# A minibinder on L-threonylcarbamoyladenylate synthase

The starting design was a 66-residue, three-helix minibinder, modelled against the enzyme L-threonylcarbamoyladenylate synthase.

Target sequence: MSSWALPRRRSEPYTNRSSITLLLPLHGEPLVARPRVIRVDPEQPDPRAIEEAARAVRGGGLVVYPTDTVYGLGADPLSREAVLRVYRAKERPLGRPLPVLVSGSEAAERLARVTPEARRLMDRFWPGALTIVLEARPQLPEELHGGTGKVGVRMPAHPVALELIRASGGALVGTSANLHGRPSPRTAEEALEQLGDRVDIVLDAGPAPGGTPSTVVDLTTRPPRILRRGPITREEVEKVLGVEVEG

Starting binder: MTLEEFERRSRALMAYFDEHREELEEQARELGFSSVDEYFYALWKLMRESMGEDPDALLDASFDDI

Predicted complex (target, then binder):
């Protein structure tokens, strides 16, 4: 139910109480222009749909998109205003950092300090189910990382996500497209049910694959730490790094 | 304060700024901030600094299913 039917024009009052009395093009039927839901092929998304969504991202908009796990909520990670919109849309507590999905190691280097250890992990596991926590560069708004100075980055293994990330400049906020505390959505419909008109575009590629969320490794500490277990094991990370990893 | 209390207060502060945005834009200007968002963040940062918990605890609590 919308309480937004209030705005009245400065015009003469209508006296007709029949169904015809409020036939204003702007108010006759609420056209929910937001969000736009655009169906795309999950393997070969229409480049025009991708560009429309990327344009929204570049303009500070919020886009729901599929990833190799669940549906994500994307925004320009370099836009303080867009980042704050993500927190508002999800009702997520400010202070909980947002991860960033990237098109590859070059994009990650623009956002974070990519150490030789991080590079080895990227070369071995990206695109894929490894999130790497690194020191954030100053151009990332502090709201994005909650003042921790650390950002988790990942290159997702999903064609729609990668096309959107690339078209958006190589980096995109990548948090699950749910209200805080609610289940992560595996379909565009589930994301719409939770976020509704709080987002600008939904790219619907059918059900996301689901599965185990990415492994999260923190490379900002010595020793490195596993913050979340996932498909890539601590032992596999240790083999690439050549050191013991806690967690 | 605890992480749970900090998060509750963060949500409340954000909601208050959203609800009273026009008034707070004027207040931000009077206080010398360049925007209401800068004003909001300044207050939030003071609250964050008073939390007293390890910053890594915020990071550890933060990861989604993505």
């Amino acid at each position: 139910m919308s309480s937004w039917a209030l705005p009245r024009r400065r015009s003469e009052p209508y006296t007709n109480r029949s169904s015809i009395t409020l036939l204003l093009p702007l108010h006759g039927e609420p056209l929910v222009a937001r969000p736009r839901v655009i169906r795309v092929d999950p393997e070969q998304p229409d480049p025009r749909a991708i560009e429309e969504a990327a344009r929204a991202v570049r303009g500070g908009g919020l886009v729901v998109y599929p990833t190799d796990t669940v549906y994500g909520l994307g925004a320009d990670p370099l836009s303080r205003e867009a980042v704050l919109r993500v927190y508002r849309a999800k009702e997520r507590p400010l202070g909980r950092p947002l991860p960033v999905l990237v098109s590859g190691s070059e994009a990650a280097e623009r956002l974070a300090r990519v150490t030789p250890e991080a590079r080895r992990l990227m070369d071995r596991f990206w695109p894929g189910a490894l999130t790497i926590v690194l020191e954030a560069r100053p151009q990332l708004p502090e709201e994005l990382h909650g003042g921790t100075g650390k950002v988790g980055v990942r290159m997702p293994a999903h064609p729609v996500a990668l096309e959107l990330i690339r078209a958006s400049g190589g980096a995109l906020v990548g948090t699950s497209a749910n209200l805080h505390g609610r289940p992560s959505p595996r379909t565009a419909e589930e994301a719409l049910e939770q976020l509704g008109d709080r987002v600008d575009i939904v790219l619907d590629a059918g059900p996301a694959p689901g599965g185990t969320p990415s492994t999260v490794v923190d490379l900002t500490t010595r020793p490195p730490r596993i913050l979340r277990r996932g498909p890539i094991t601590r032992e596999e990370v240790e083999k690439v790094l050549g050191v013991e990893v806690e967690g | 304060m605890t992480l749970e209390e900090f998060e509750r207060r963060s949500r409340a502060l954000m909601a208050y700024f959203d609800e009273h945005r026009e008034e707070l834009e004027e207040q931000a200007r009077e206080l010398g901030f360049s925007s209401v968002d800068e004003y909001f963040y300044a207050l939030w940062k003071l609250m964050r600094e008073s939390m007293g918990e390890d910053p890594d605890a915020l990071l550890d609590a933060s990861f989604d299913d993505i």

Binder helices 1 and 2 lay against the target's Leu84, Arg88 and Glu142 and its loop from Arg92 to Pro97. Helix 3 crossed target strands bearing Val133, Lys150 and Leu227, and the binder's tail reached toward target Thr175. All structures and outcomes here were computed rather than measured, with each mutation's effect inferred from how favorably a model judged the predicted interface. Each variant was made from the running best and compared with it.

## The target's Pro93 loop and the binder's tail

Mutating binder Glu7 to Ala made binding less likely, by the model. The glutamate had rested on target Pro93 and formed a salt bridge with Arg96. Alanine has neither that reach nor that charge, which may explain why the variant could not be placed reliably.

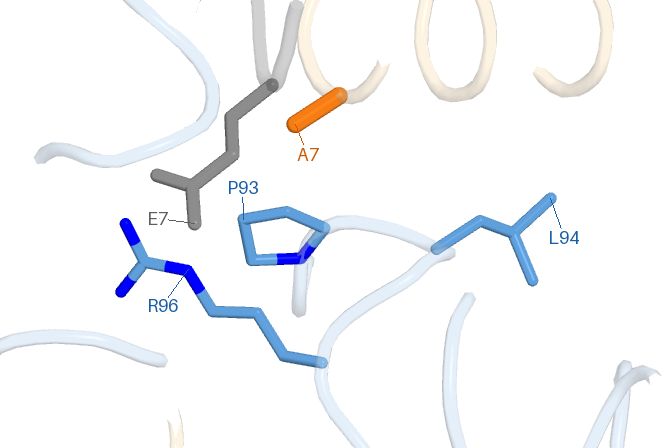
Glu7 to Ala near target Pro93, Leu94 and Arg96, with the old side chain gray, the new one orange and target residues blue. Dashes in these pictures mark polar contacts in a single prediction; the description keeps to bonds found in a majority of the models.

Changing Ile66 to Leu left the predicted chance of binding about the same. Both side chains lay against target Thr67, Gly174 and Thr175, with backbone hydrogen bonds to Ser214 and Arg228. The site apparently made little distinction between the isomers, and isoleucine stayed.

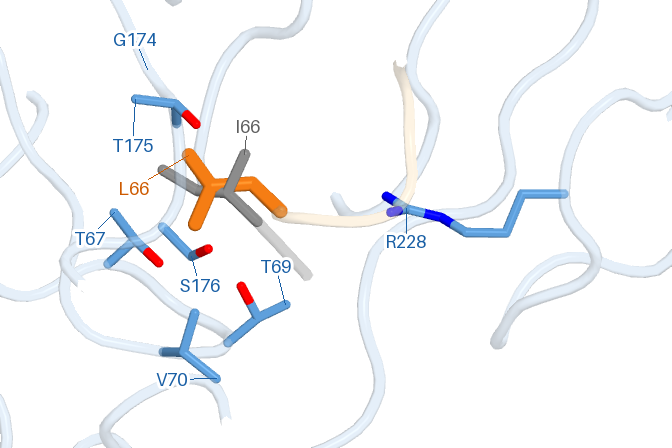
Ile66 to Leu among target Thr67, Gly174, Thr175 and Arg228.

With Ser10 to Gln, the binder was more likely to bind in the model. Serine had only grazed target Leu94, whereas glutamine lay against Pro93 and Leu94 and hydrogen-bonded to the Leu94 backbone. A longer side chain with an amide tip plausibly suited a loop offering both nonpolar surface and free backbone groups. The binder shifted, its Met14 and Asp18 losing contact with target Arg88, and this variant became the running best.

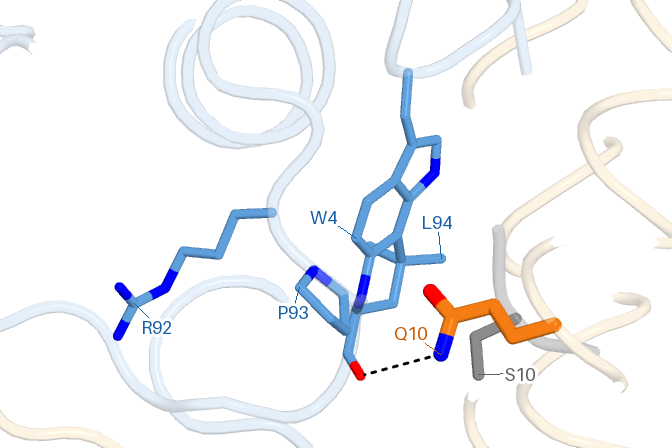
Ser10 to Gln beside target Arg92, Pro93 and Leu94.

Met14 to Gln together with Asp18 to Pro made no real difference to the prediction. Neither old residue was firmly engaged, and the new glutamine merely brushed target Tyr87 and Glu91. Proline usually disturbs a helix, but here contacts gained and lost in a shifted pose may have balanced. Neither mutation was kept.

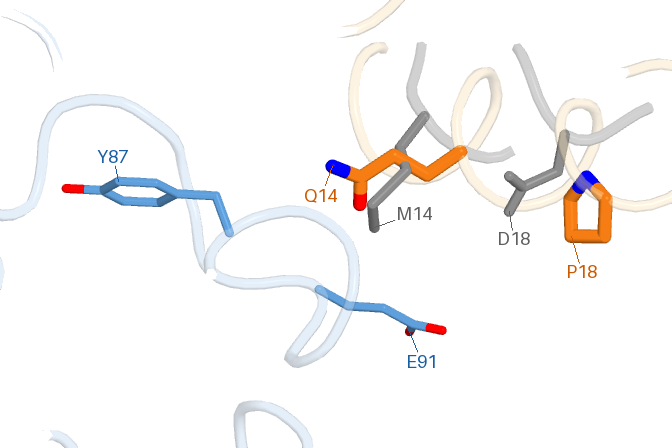
Met14 to Gln and Asp18 to Pro, with target Tyr87 and Glu91 and the old binder overlaid on the new pose.

## The end of helix 3 and its surroundings

A variant combining Asp37 to Thr and Asp65 to Val was judged less likely to bind. Threonine still touched target Leu84 but gave up the aspartate's salt bridge with Arg88. At position 65, hydrogen bonds to target Thr69 and Ser184 disappeared, and valine settled against Pro99 and Thr131 instead. Losing either carboxylate could have been responsible.

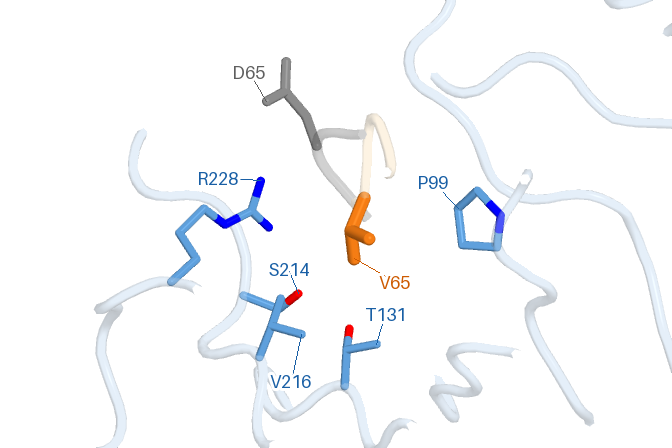
Asp65 to Val near target Pro99, Thr131 and Arg228, with the old binder overlaid on the new pose.

The likelihood of binding, as modelled, held steady after Phe40 to Ile and Phe63 to Glu. Isoleucine kept little of the ring's contact with target Leu94. Position 63 left the nonpolar patch of target Val133, Val216 and Leu227 for a salt bridge with Arg92. Neither ring seemed indispensable, but the running best was unchanged.

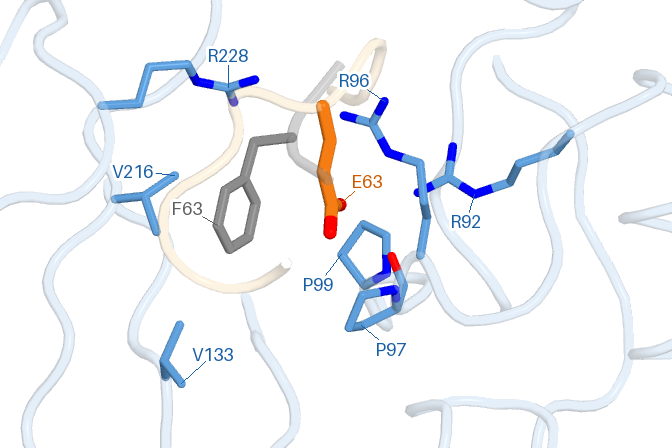
Phe63 to Glu with target Arg92, Val133 and Val216.

Leu24 to Tyr, Leu43 to Ile and Phe63 to Ala together made the design more likely to bind, by the model. Positions 24 and 43 had no lasting contact with the target before or after. Alanine gave up the ring's nonpolar contacts, and in the shifted pose its backbone hydrogen-bonded to target Ser184. Removing bulk may have let the tail settle differently, though changes within the binder could also have mattered. All three were carried forward.

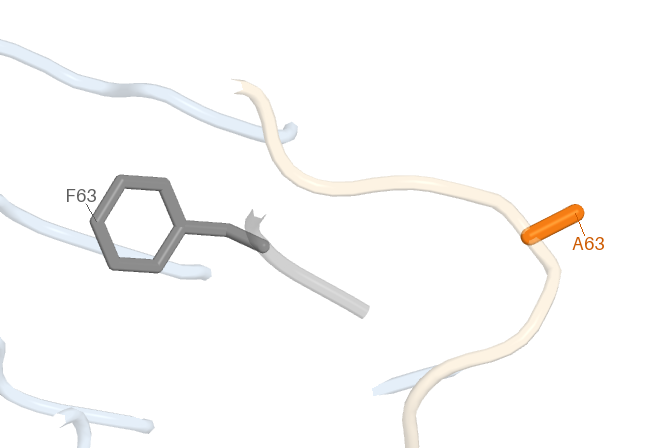
Phe63 to Ala, with the old binder overlaid on the new pose and no target residue near enough to draw.

Predicted binding became less likely when Leu59 to Val was paired with Ile66 to Arg. Valine kept target Thr148 but lost Lys150. Arginine left the isoleucine's site among target Thr67, Val70 and Thr175 and lay against Ser184. A positive charge may have been unwelcome in this arginine-rich region, but the pair did not separate the two effects.

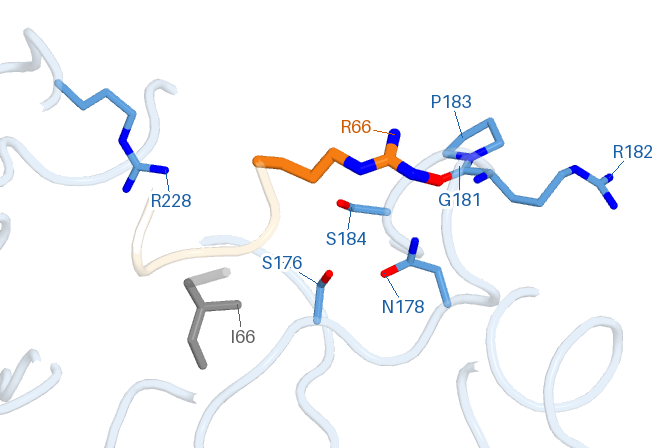
Ile66 to Arg near target Ser176, Ser184 and Arg228, with the old binder overlaid on the new pose.

Met14 to Phe with Ile66 to Asp gave a variant that the model found more likely to bind. Phenylalanine rested on target Leu94, which methionine had only skimmed, while aspartate made just glancing contacts where isoleucine had fitted closely. The ring's nonpolar contact or an acid near target Arg228 might have helped. Although binder Gln10 lost its hold on the Pro93 loop in this pose, the variant became the running best.

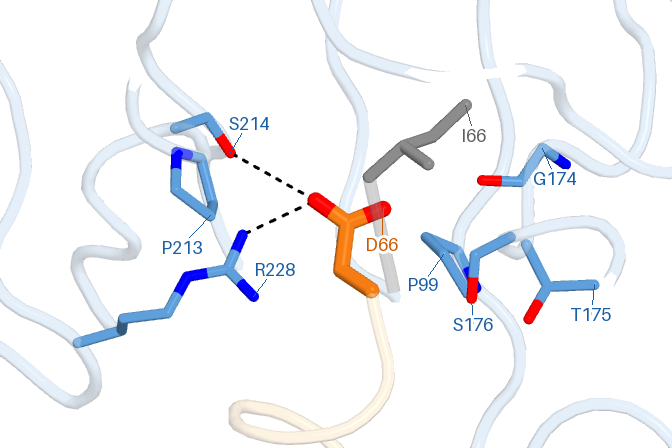
Ile66 to Asp near target Pro99, Gly174, Ser176 and Arg228.

## The target helix from Arg80 to Arg88

After Arg21 to Glu and Phe40 to Met, the model considered binding far less likely and found no dependable placement. Arg21 had sat near the like charge of target Arg88, so an acid might have been expected to help, and Phe40 had scarcely touched Leu94. These contacts did not explain the result.

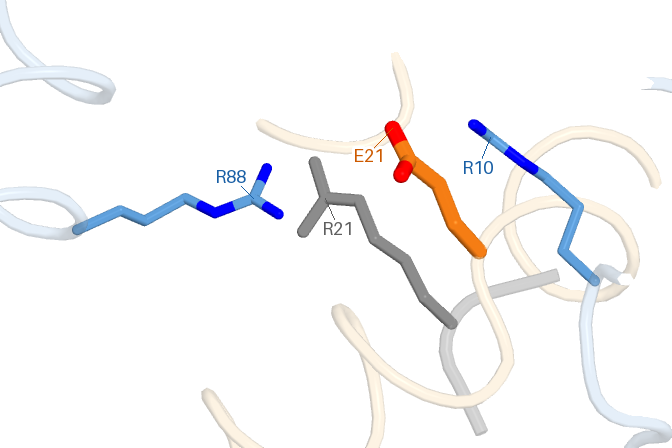
Arg21 to Glu with the target's Arg10 and Arg88.

The combination of Arg11 to Leu, Asp18 to Glu and Glu38 to Val raised the predicted likelihood of binding. Arginine had hardly reached target His180, whereas leucine lay on Pro93, a fitting nonpolar partner. Position 18 exchanged its salt bridge with target Arg88 for simple packing, and valine touched Arg80 as glutamate had. Removing that acid near target Glu81 and Glu143 may also have eased repulsion. No mutation could be credited alone, and all three were kept.

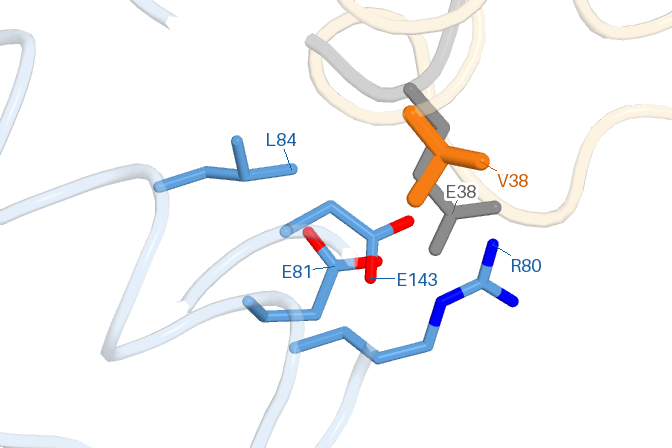
Glu38 to Val facing target Arg80, Glu81, Leu84 and Glu143.

Val38 to Phe left the design about as likely to bind, by the model. The ring extended the contact from target Arg80 to Glu81 and Leu84, but binder Ser35 lost its hydrogen bond to Glu81. Covering more surface brought no evident benefit, so valine remained.

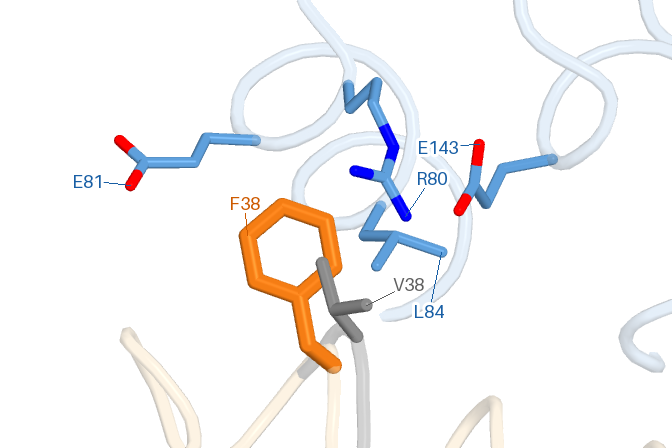
Val38 to Phe facing target Arg80, Glu81 and Leu84.

## Helices 2 and 3 around the target's Gly95

Trp44 to Tyr and Ser62 to Ala yielded a design more likely to bind according to the model. Tyrosine stayed on target Leu94 and Gly95, though without tryptophan's hydrogen bond to the Leu94 backbone or its contact with Gly146. Alanine, like serine, sat against target Arg96 and Pro97. A smaller ring may have fitted better, or alanine may have steadied helix 3. The pair entered the running best.

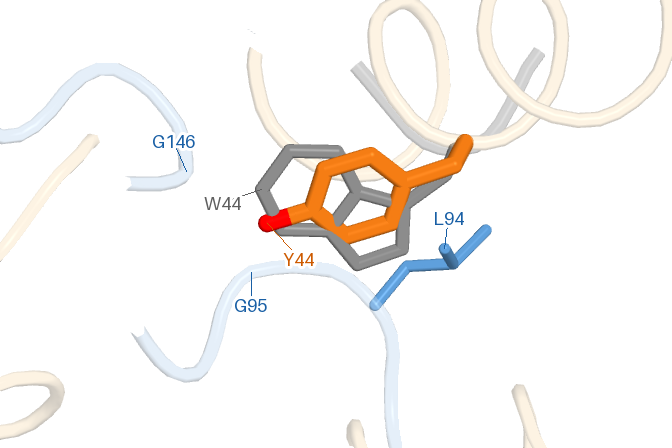
Trp44 to Tyr beside target Leu94, Gly95 and Gly146.

Glu7 to Ile, Tyr44 to Ile and Lys45 to Thr made binding far less likely in the prediction, with no trustworthy pose. The variant removed the groups that had formed salt bridges with target Arg96 and Glu142, along with the ring on Leu94 and Gly95. The earlier alanine result suggested that losing Glu7 contributed.

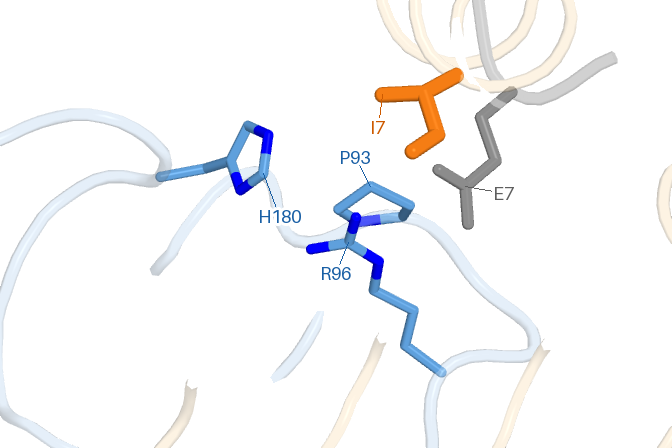
Glu7 to Ile near target Pro93, Arg96 and His180.

The model rated a variant with Ala42 to His, Leu59 to Val and Asp64 to Gln as more likely to bind. Position 42 remained clear of the target. Valine touched target Thr148 as well as Lys150, and glutamine hydrogen-bonded to the backbone of target Leu227, where aspartate had no steady partner. All three were retained. Valine's presence here suggested that the earlier setback with Leu59 to Val owed more to Arg66 or to the different background.

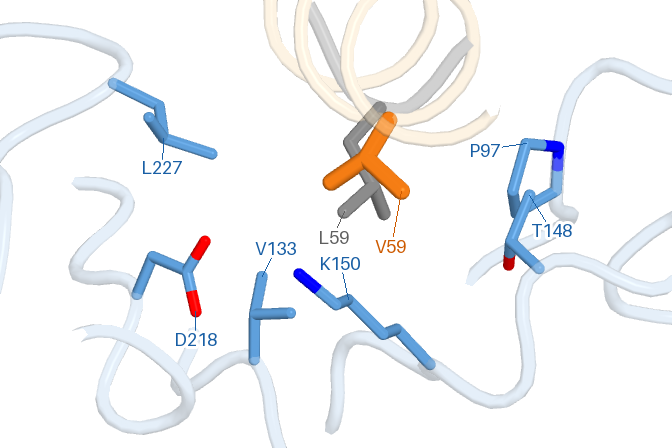
Leu59 to Val among target Val133, Thr148, Lys150 and Leu227.

With Arg48 to Lys and Ala62 to Gly, the modelled chance of binding fell sharply. Lysine preserved the hydrogen bond to the backbone of target Gly146, but glycine lost alanine's close fit against Arg96 and Pro97. The pose moved, and binder Gln64 let go of target Leu227. Glycine may have loosened helix 3, although lysine could not be ruled out.

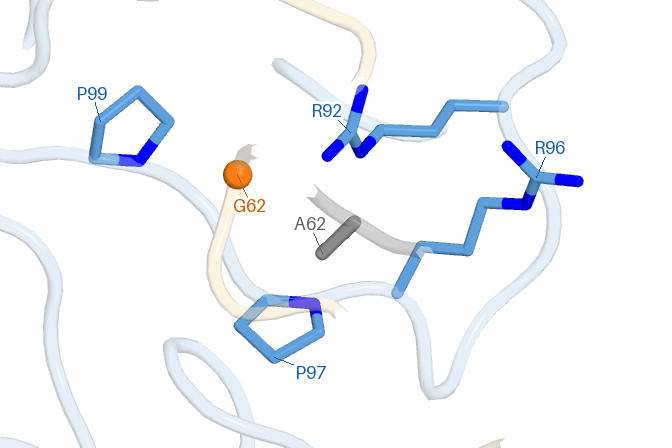
Ala62 to Gly beside target Arg92, Arg96 and Pro97.

Tyr44 to Arg combined with Ala61 to Gln left the binder much less likely to bind, by the model. Arginine abandoned target Leu94 and Gly95 for Glu142 and the Gly147 backbone, and position 61 lost its faint contact with Arg96. Binder Glu7 and Gln10 also came away from target Pro93. The ring had probably helped seat the binder on this loop.

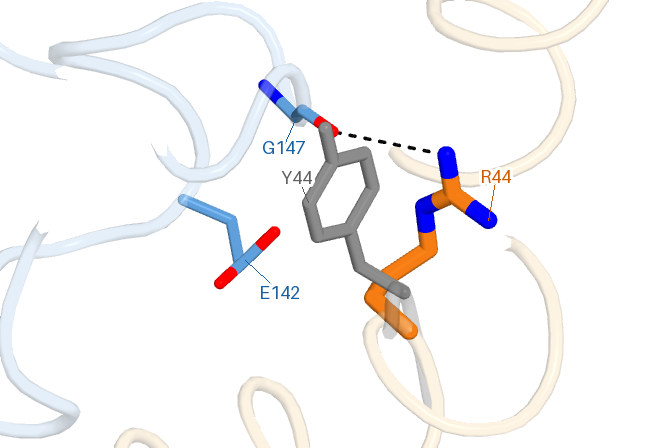
Tyr44 to Arg near target Glu142 and Gly147, with the old binder overlaid on the new pose.

## The interface as a whole

The best design overall was the variant that added His42, Val59 and Gln64. By the model it was far more likely to bind than the starting design, and its interface was predicted with confidence.

Final binder: MTLEEFERRQLALFAYFEEHREEYEEQARELGFSSVDVYFYHIYKLMRESMGEDPDALVDAAAQDD

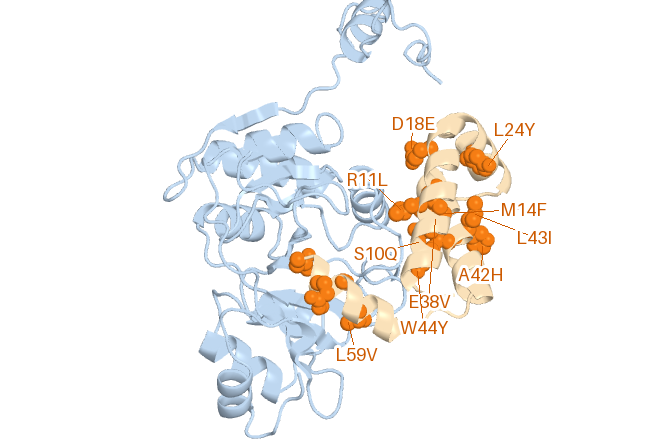
The final complex, with the target pale blue, the binder pale orange and side chains that differ from the start as orange spheres.

The predictions favored a binder that enclosed the target's Pro93 loop, with glutamate at position 7 for Arg96 and glutamine at 10 for the Leu94 backbone. These two preferences rested on single mutations. Evidence from combined mutations pointed to nonpolar side chains at 11 and 14, an aromatic ring at 44 and alanine at 62.

Around that center, the favored design paired binder Asp37 with target Arg88, Lys45 with Glu142, Asp56 with Lys150, Asp60 with Arg225, and Asp65 with Arg92 and Arg96. Binder Arg48 and Gln64 hydrogen-bonded to the target backbone. Small side chains sufficed at 38, 59 and 63, and an acid was accepted at 66.

The predictions argued against removing Glu7. More tentatively, they disfavored a nonaromatic residue at 44, glycine at 62, arginine at 66, the joint loss of Asp37 and Asp65, and glutamate at 21 combined with methionine at 40.